Swapping side chains on a minibinder for a VOC family protein

The starting design is a helical minibinder of 73 residues that sits with its first and third helices against its target, a VOC family protein from Pseudomonadota. All structures and binding effects here are computed, not measured in experiments.

Target sequence: MKRKLAQIGYVTRDLEKALDYWIDVVGAGPFFYADYEPENQVYRGAPTHIRFRNAYGYLGGMQVEVIQQLTEGESAYTEALSGSEDIPLGGLPHHVALLHNGYDEIVAQFLDAGAALCYDAFVEGAGRFCYLDTRRQIGSFLELIEHSEIFEAASERMRLAHEGWDGTRPRRSIEEVMS

Starting design: PLTAAEHVKALYPMIERVMKENKGATIKEAQKAVHKELLKYLKRVGVPKGSDRATFFKQFAKSYVRENPEILQ

The two are predicted to dock like this:
Amino acid sequence: MKRKLAQIGYVTRDLEKALDYWIDVVGAGPFFYADYEPENQVYRGAPTHIRFRNAYGYLGGMQVEVIQQLTEGESAYTEALSGSEDIPLGGLPHHVALLHNGYDEIVAQFLDAGAALCYDAFVEGAGRFCYLDTRRQIGSFLELIEHSEIFEAASERMRLAHEGWDGTRPRRSIEEVMS
Amino acid sequence: PLTAAEHVKALYPMIERVMKENKGATIKEAQKAVHKELLKYLKRVGVPKGSDRATFFKQFAKSYVRENPEILQ
């Protein structure tokens, strides 16, 4: 089975301020916005319903994801931010993301190895993902993302947008790369 | 006792059987039928309610029905 480390993820209370730093100082971008409100969400075994805003942008070959939760409620995002009054300008490091064919088998393998299932959701048209609480094992959450030709193609378009980027239009809609 | 990975393999034919028994059903109707059979399976094999495994298997089954609607046709 082949695994791919595909993304580094950050959480913030102020997405626009975080993106200013990633764009203007770090040099990542352009960033593509997507709002998610999955109908089927489970947080640590309990049904839940949150809405969150993701921004995806590239720096070289690495996808950077910055996330702001838009609704009240406990989540993998708020529990990471809990007790942190002074959030880093670019967001708090939250997860690394792993892609693999055979998503169900890989999630099961991590559960068998003792990882806790923190969040499980399905995004219509994109696929399943989860956060495993691996902070004790590797210092961050681990996101497992179901392989999707749609998401993979969108990711490649985002990478190409970064590669030839002249710095204009640093904030874009994910719909520009979804086709 | 089986590992979570072994349970996943055992669940595929159960989910498909229930879906084939519910041809013509909507996705939500089929998910409800599969959920009922999944709960019987989990009780039989001793997977505790509220466990991470039980949570995952419920989401796995729900997603499998959603992603394979042709089985219902």
């Amino acid at each position: 089975m082949k695994r791919k480390l595909a993304q580094i993820g950050y959480v913030t209370r102020d997405l626009e301020k975080a993106l200013d730093y990633w764009i203007d100082v770090v040099g990542a971008g352009p960033f593509f916005y997507a709002d998610y409100e999955p109908e089927n969400q489970v947080y640590r075994g309990a049904p839940t319903h949150i809405r969150f805003r993701n921004a995806y942008g590239y720096l070289g070959g690495m996808q950077v994801e910055v996330i702001q939760q838009l609704t009240e409620g406990e989540s993998a995002y708020t529990e990471a931010l809990s007790g942190s009054e002074d959030i880093p300008l670019g967001g708090l490091p939250h997860h690394v993301a792993l892609l693999h064919n055979g998503y169900d088998e890989i999630v099961a393998q991590f559960l068998d190895a003792g990882a806790a299932l923190c969040y499980d959701a399905f995004v219509e048209g994109a696929g399943r993902f989860c956060y495993l609480d691996t902070r004790r094992q590797i210092g961050s959450f681990l996101e497992l993302i179901e392989h999707s030709e749609i998401f993979e193609a969108a990711s490649e378009r985002m990478r190409l947008a970064h590669e030839g980027w002249d710095g204009t239009r640093p904030r874009r809609s994910i719909e520009e790369v979804m086709s | 006792p089986l590992t979570a990975a072994e349970h996943v393999k055992a669940l595929y034919p159960m989910i498909e059987r229930v879906m084939k028994e519910n041809k013509g059903a909507t996705i939500k109707e089929a998910q409800k039928a599969v959920h009922k059979e999944l709960l019987k399976y989990l009780k039989r094999v001793g997977v505790p309610k509220g466990s991470d495994r039980a949570t995952f298997f419920k989401q796995f089954a729900k997603s499998y029905v959603r992603e394979n609607p042709e089985i219902l046709q």

Helix 3 supplies most of the interface. Its Phe56 rests against target Asp104, Val107, Ala108 and Leu111, while Asp52, Thr55, Gln59, Lys62, Ser63 and Arg66 run along neighbouring target strands and loops. Target Asp112 forms a salt bridge with binder Arg53 and hydrogen bonds with the backbone of Ala4 and Ala5 in helix 1. Each step makes one or more swaps in the parent, the best design so far, and is judged against it.

Step 1 is F56Y, which in this model appears to leave the binder worse at binding. The tyrosine keeps the phenylalanine's contacts with target Asp104, Val107 and Leu111 and adds a hydrogen bond to Asp104, but loses Ala108. Binder Arg66 also gains a salt bridge to target Glu39. The new bonds may not repay the cost of putting a hydroxyl on a mostly nonpolar patch.

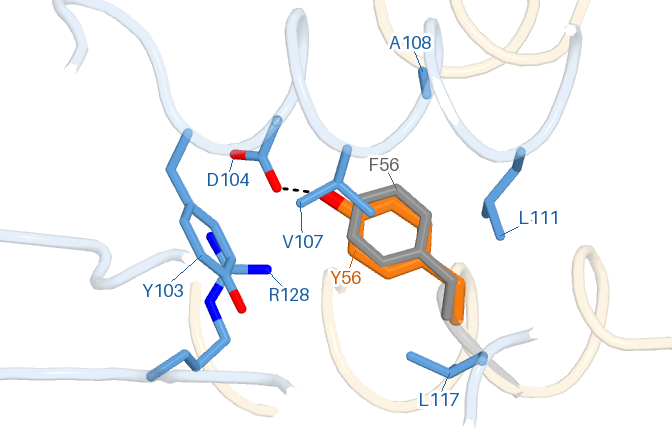
F56Y, with the old side chain in gray, the new one in orange, and target residues including Asp104, Val107, Ala108 and Leu111 in blue. Only one of the repeated predictions is pictured each time, with dashes for its possible hydrogen bonds; the discussion ignores those that don't recur across predictions.

Step 2 makes K62L, and the prediction is weaker binding than the parent's. The lysine lies against target Asn40 and hydrogen bonds to it. Leucine, shorter and with no polar tip, finds no lasting partner, which probably explains the loss.

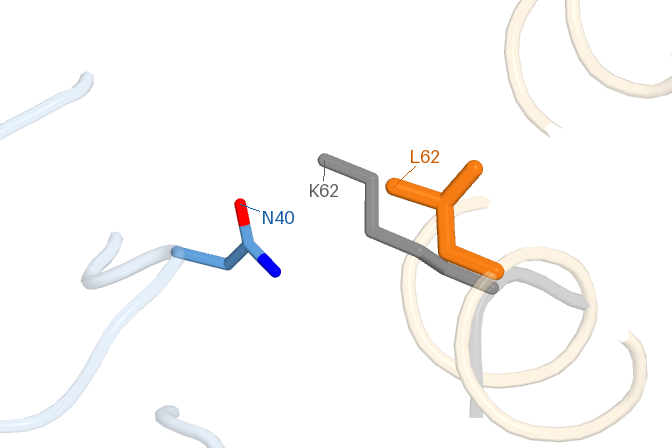
K62L beside target Asn40.

Introduce A4L in step 3 and what you get is a large decline in predicted binding. Binder Ala4 sets its methyl group against target Ala108 while its backbone bonds to Asp112. With leucine, the binder cannot be placed reliably. A backbone that comes this close to the target may leave little room for a larger side chain.

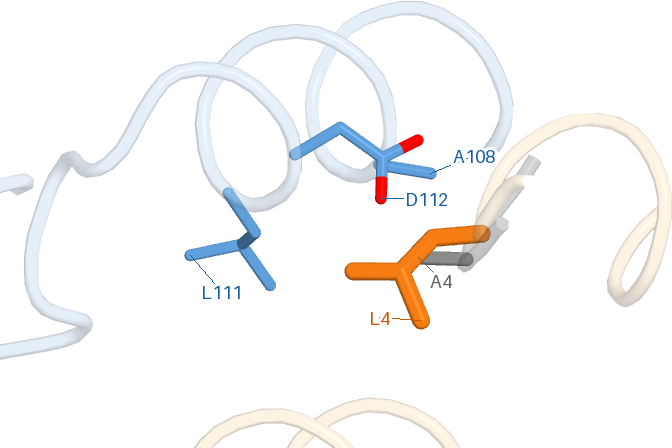
A4L with target Ala108, Leu111 and Asp112.

For step 4, the model estimates that V8F greatly diminishes binding. Binder Val8 only grazes target Asp104 and Ala108, and the phenylalanine variant has no dependable binding position. A light contact need not mean a cavity waiting to be filled, and this gap may be too narrow for a ring.

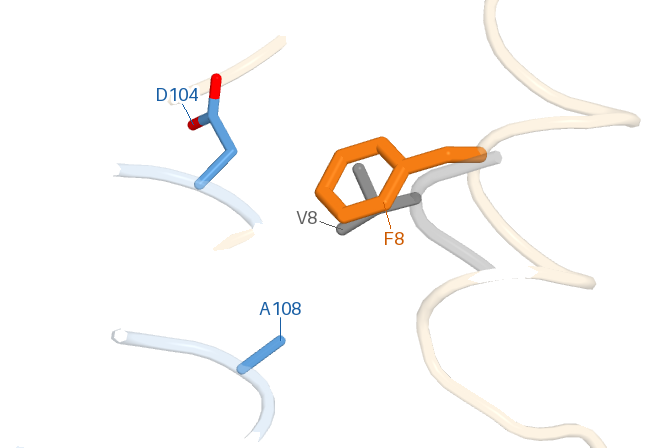
V8F with target Asp104 and Ala108.

Predicted affinity after A4K, step 5, is sharply reduced. The alanine's fit beside target Ala108 and Asp112 gives way to an uncertain placement. Lysine's charge could complement the aspartate in principle, but as with leucine, size seems to matter more.

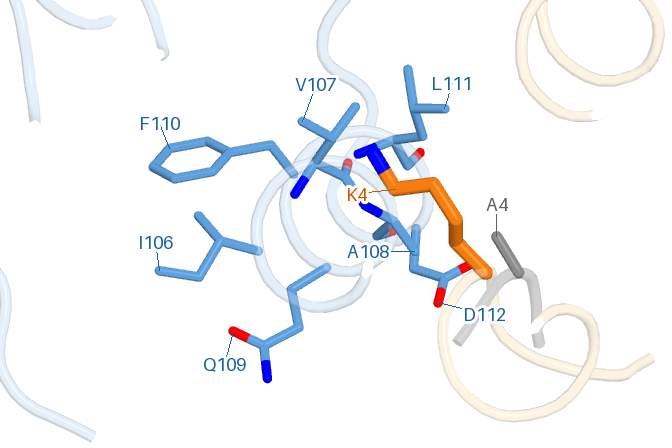
A4K laid onto the parent's pose, with target Ala108, Leu111, Asp112 and their neighbours.

If F56V is made, as in step 6, binding is expected to be poorer. Valine still touches target Val107 and Leu111 but no longer reaches Asp104 or Ala108. Elsewhere, binder Asp52 gains contact with target Leu111 and binder Ser63 bonds to target Arg128, while binder Lys62 lets go of target Asn40. The smaller side chain probably covers too little of the patch.

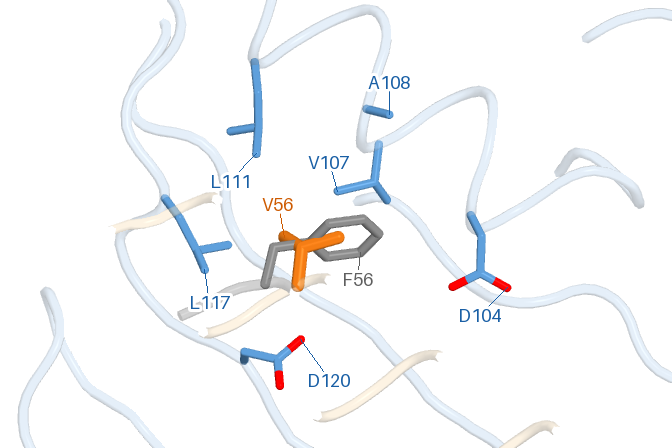
F56V with target Asp104, Val107, Ala108 and Leu111.

Step 7 combines D52N, Q59M and S63Q, which in this model appear to leave binding far worse. In the parent, Asp52 bonds to the backbone of target Leu117, Gln59 bonds to target Asn40 and Asp120, and Ser63 touches target Arg128. The variant yields no trustworthy complex. Methionine cannot replace glutamine's hydrogen bonds, but the loss cannot be assigned to any one swap.

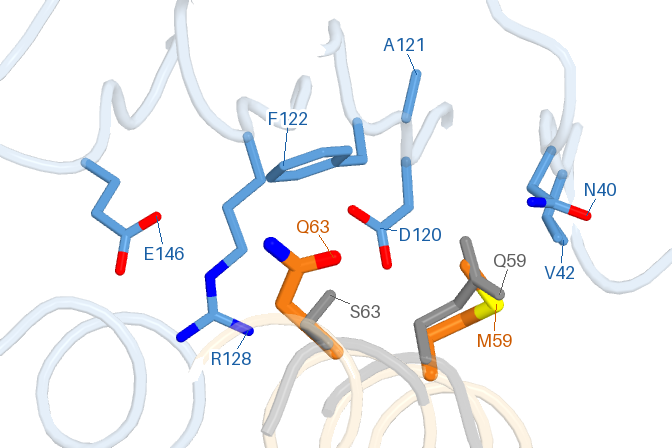
Q59M and S63Q with target Asn40, Val42, Asp120, Phe122 and Arg128.

For F56D in step 8, the computed verdict is much weaker binding. The ring that spans target Val107, Ala108 and Leu111 is gone, and the model settles on no clear arrangement. Aspartate plausibly suffers twice, offering little nonpolar surface and bringing a negative charge near target Asp104.

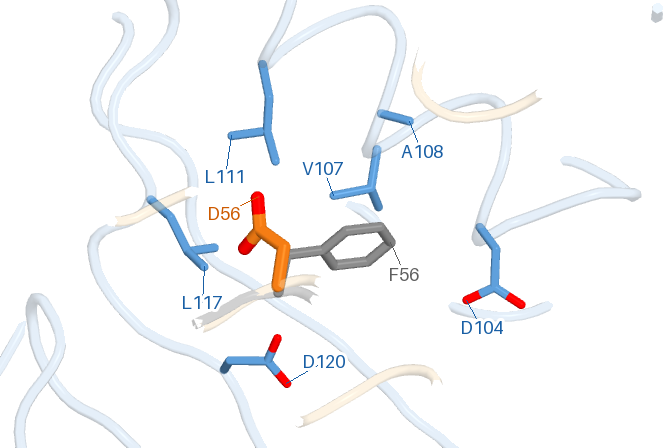
F56D laid onto the parent's pose, with target Asp104, Val107, Ala108 and Leu111.

Make D52L, F60Y and E67M together in step 9 and you get a steep drop in predicted binding. Beforehand, binder Asp52 bonds to the backbone of target Leu117, binder Phe60 leans on target Asp104, and binder Glu67 has no regular partner. A leucine side chain cannot make that hydrogen bond, but with three swaps and no reliable structure, the cause stays open.

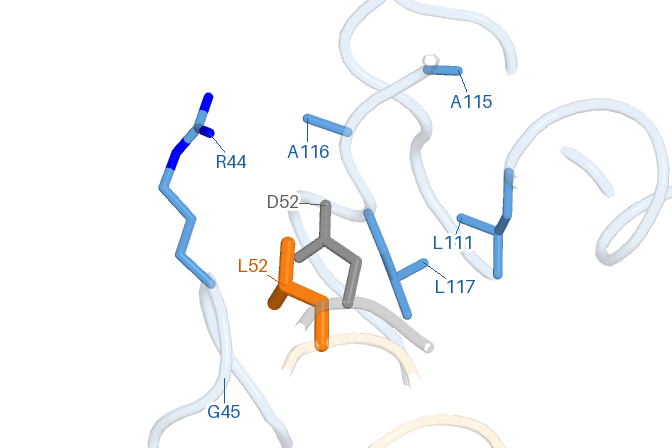
D52L with target Leu111, Ala115, Ala116 and Leu117.

In step 10, the model estimates that A4R diminishes binding. The binder takes a different pose. In place of alanine's contacts with target Ala108 and Asp112, arginine touches and hydrogen bonds to target Tyr103 and forms salt bridges with Asp104 and Asp120, close to the like charge of target Arg128. The move again suggests that the original pose has no room for a long side chain here.

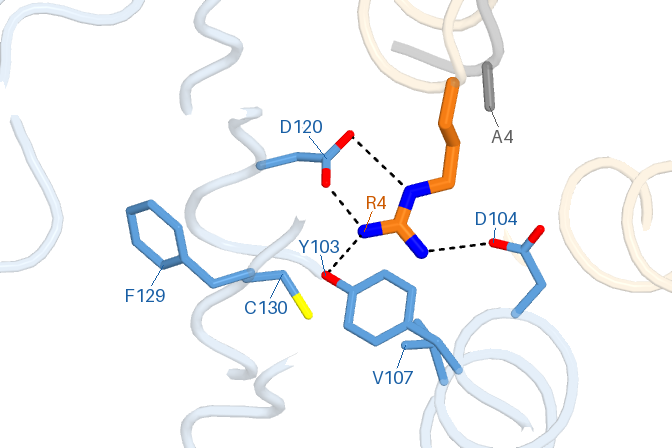
A4R, with the old binder laid onto the new pose, near target Tyr103, Asp104 and Asp120.

After A4Y, V8R and R66M in step 11, computed affinity is greatly reduced. In the parent, Ala4 and Val8 face target Ala108, and Arg66 lies on target Phe122. The variant's position is too uncertain to read contacts from. Crowding at binder position 4 would fit the earlier steps, though the other swaps may contribute. The starting design is still the parent.

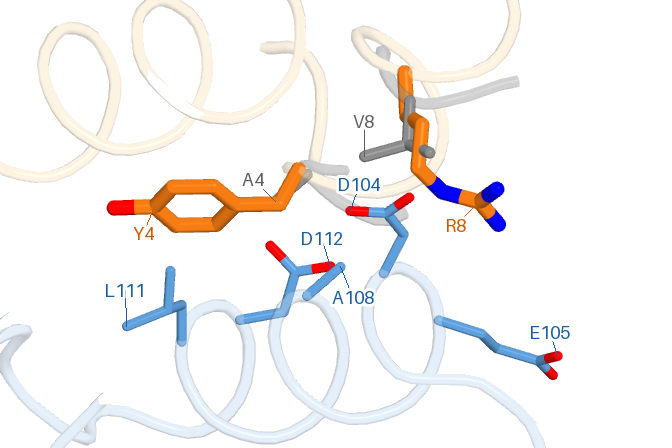
A4Y and V8R with target Asp104, Glu105, Ala108 and Asp112.

With E67K in step 12, binding is expected to be better. The glutamate has no stable contact, whereas lysine forms a salt bridge with target Glu146. Binder Lys62 and Ser63 also come to rest on target Phe122. Reversing the charge probably turns an acidic neighbour into a partner and extends the interface along helix 3. This variant becomes the parent.

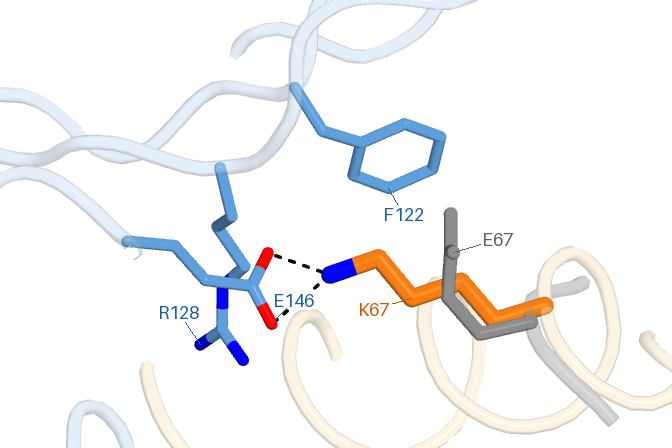
E67K with target Phe122, Arg128 and Glu146.

Step 13 is K28R, which in this model appears to leave binding about the same. Neither lysine nor arginine holds a target contact from this site in helix 2, and the charge is preserved. Binder Ser63 slips off target Phe122 at no evident cost. The swap is not kept.

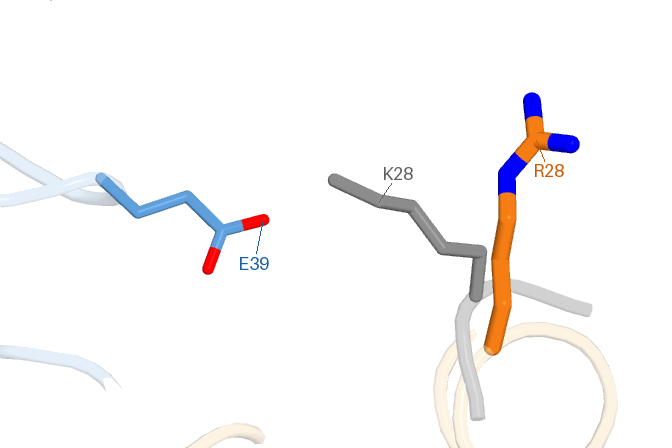
K28R with target Glu39.

Step 14 makes Q59V, and the prediction is weakened binding. In this parent, glutamine touches target Val42 and Asp120 and hydrogen bonds to the Asp120 backbone. Valine touches target Asp120, Phe122 and Arg128 but gives up Val42 and the bond, and binder Phe56 loses target Ala108. The new packing seems a poor substitute for glutamine's reach and polar amide.

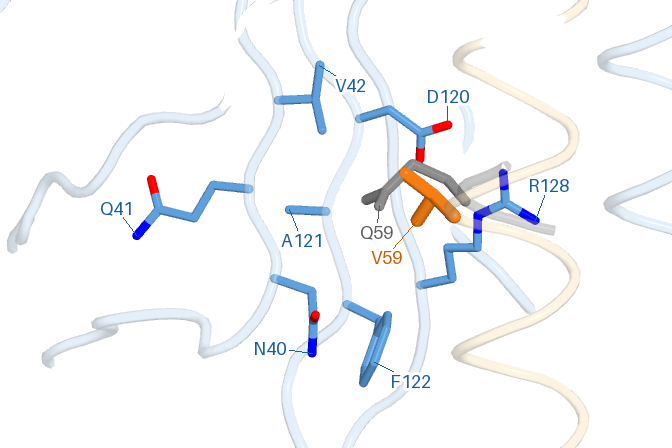
Q59V with target Val42, Asp120, Phe122 and Arg128.

Introduce Y12R in step 15 and you get an improvement in predicted binding. From helix 1, tyrosine hydrogen bonds to target Glu105, while arginine forms salt bridges with both Asp104 and Glu105. Its broad, positively charged tip appears well suited to these adjacent acids. Y12R joins E67K in the parent.

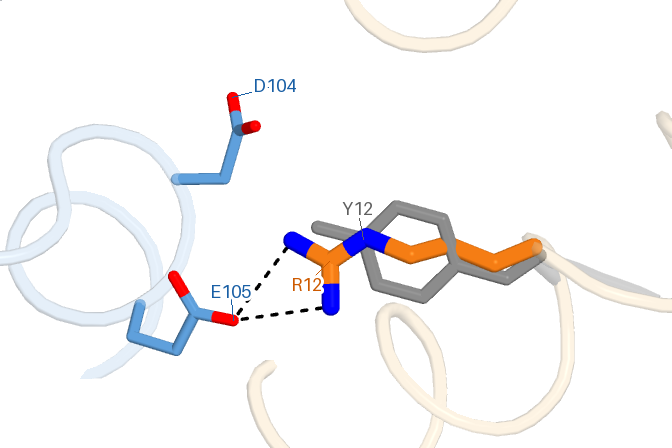
Y12R with target Asp104 and Glu105.

For step 16, the model estimates that A4H, T55W and Q59L together diminish binding severely. The parent's Ala4 fits against target Ala108, its Thr55 lies on target Val42 and Leu117, and its Gln59 bonds to the target backbone at Asn40 and Asp120. No convincing complex emerges for the variant. Added bulk at the first two sites or the missing amide at the third could be responsible.

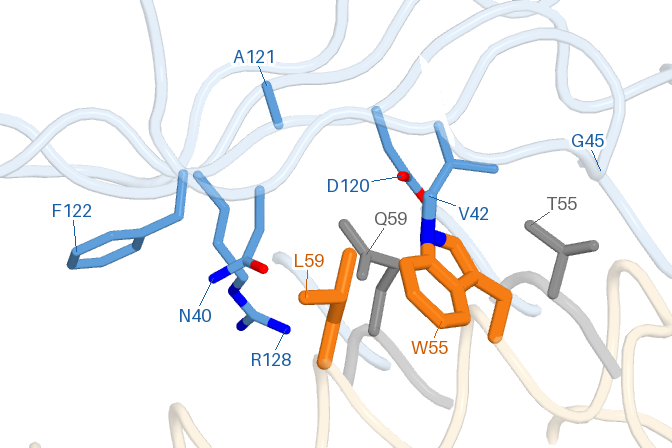
Q59L and T55W with target Asn40, Val42, Gly45 and Asp120.

Predicted affinity after F60W, step 17, is much reduced. Tryptophan stays against target Asp104, as phenylalanine does, and adds a hydrogen bond to it, but binder Arg12 loses its salt bridge to target Glu105. The larger ring may disturb that neighbouring arginine, although the contacts do not fully explain so large a drop.

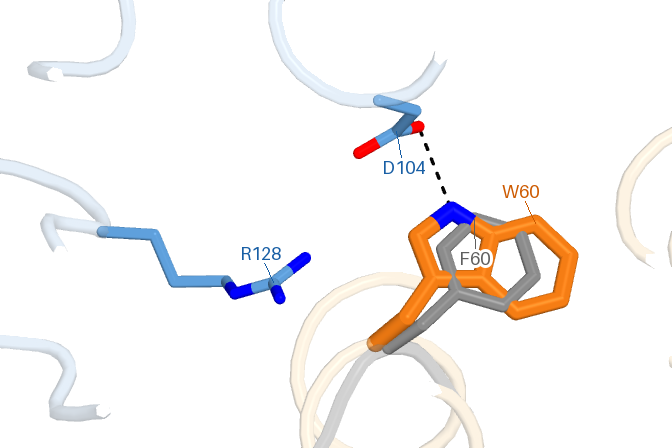
F60W with target Asp104 and Arg128.

If K49E, F60M and S63G are made together, as in step 18, binding is expected to be better. Binder position 49, in a loop, has no steady partner before or after. Methionine keeps phenylalanine's contact with target Asp104, and where serine rests on target Phe122, glycine only brushes Phe122 and Arg128. Less bulk might let helix 3 settle more comfortably, but the contacts show no clear cause and no swap is isolated. All three are carried forward.

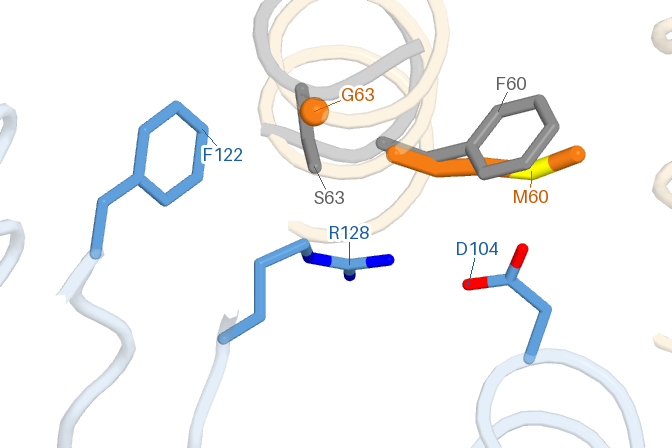
F60M and S63G with target Asp104, Phe122 and Arg128.

The best design overall carries Y12R, K49E, F60M, S63G and E67K. It is predicted to bind far better than the starting design, and its interface is modelled with confidence.

Final design: PLTAAEHVKALRPMIERVMKENKGATIKEAQKAVHKELLKYLKRVGVPEGSDRATFFKQMAKGYVRKNPEILQ

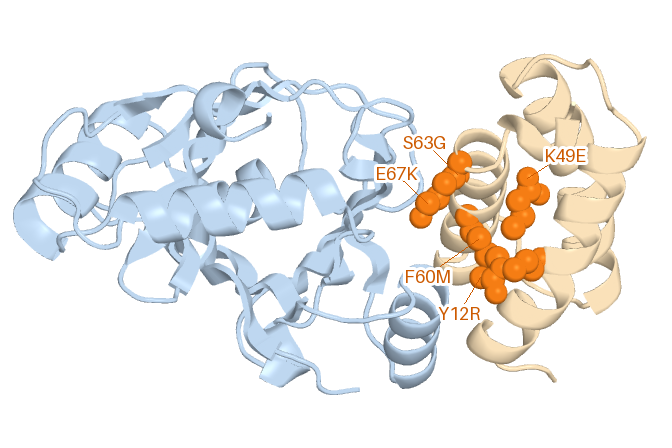
The whole final complex, with the target in pale blue, the binder in pale orange and the side chains that differ from the start as orange spheres.

Against this target, the predictions favor a binder that keeps its central contacts and adds positive charge opposite nearby acids. At the centre, they prefer phenylalanine at binder position 56, over target Val107, Ala108 and Leu111, and glutamine at 59, bonding to target Asn40 and Asp120. They also prefer a small alanine at 4, where the backbone meets target Asp112, and lysine over leucine at 62. The two individually demonstrated gains in predicted binding are arginine at 12, facing target Asp104 and Glu105, and lysine at 67, facing target Glu146. Binder Asp52, Arg53, Thr55 and Arg66 complete the modelled interface, though none is tested alone, and Met60 and Gly63 are supported only as a set with Glu49.

The predictions argue against bulk at binder position 4, phenylalanine at 8, tryptophan at 60, a smaller or more polar residue at 56, and trading the amide at 59 for a nonpolar side chain. They favor a new hydrogen bond or salt bridge when it leaves the existing fit intact.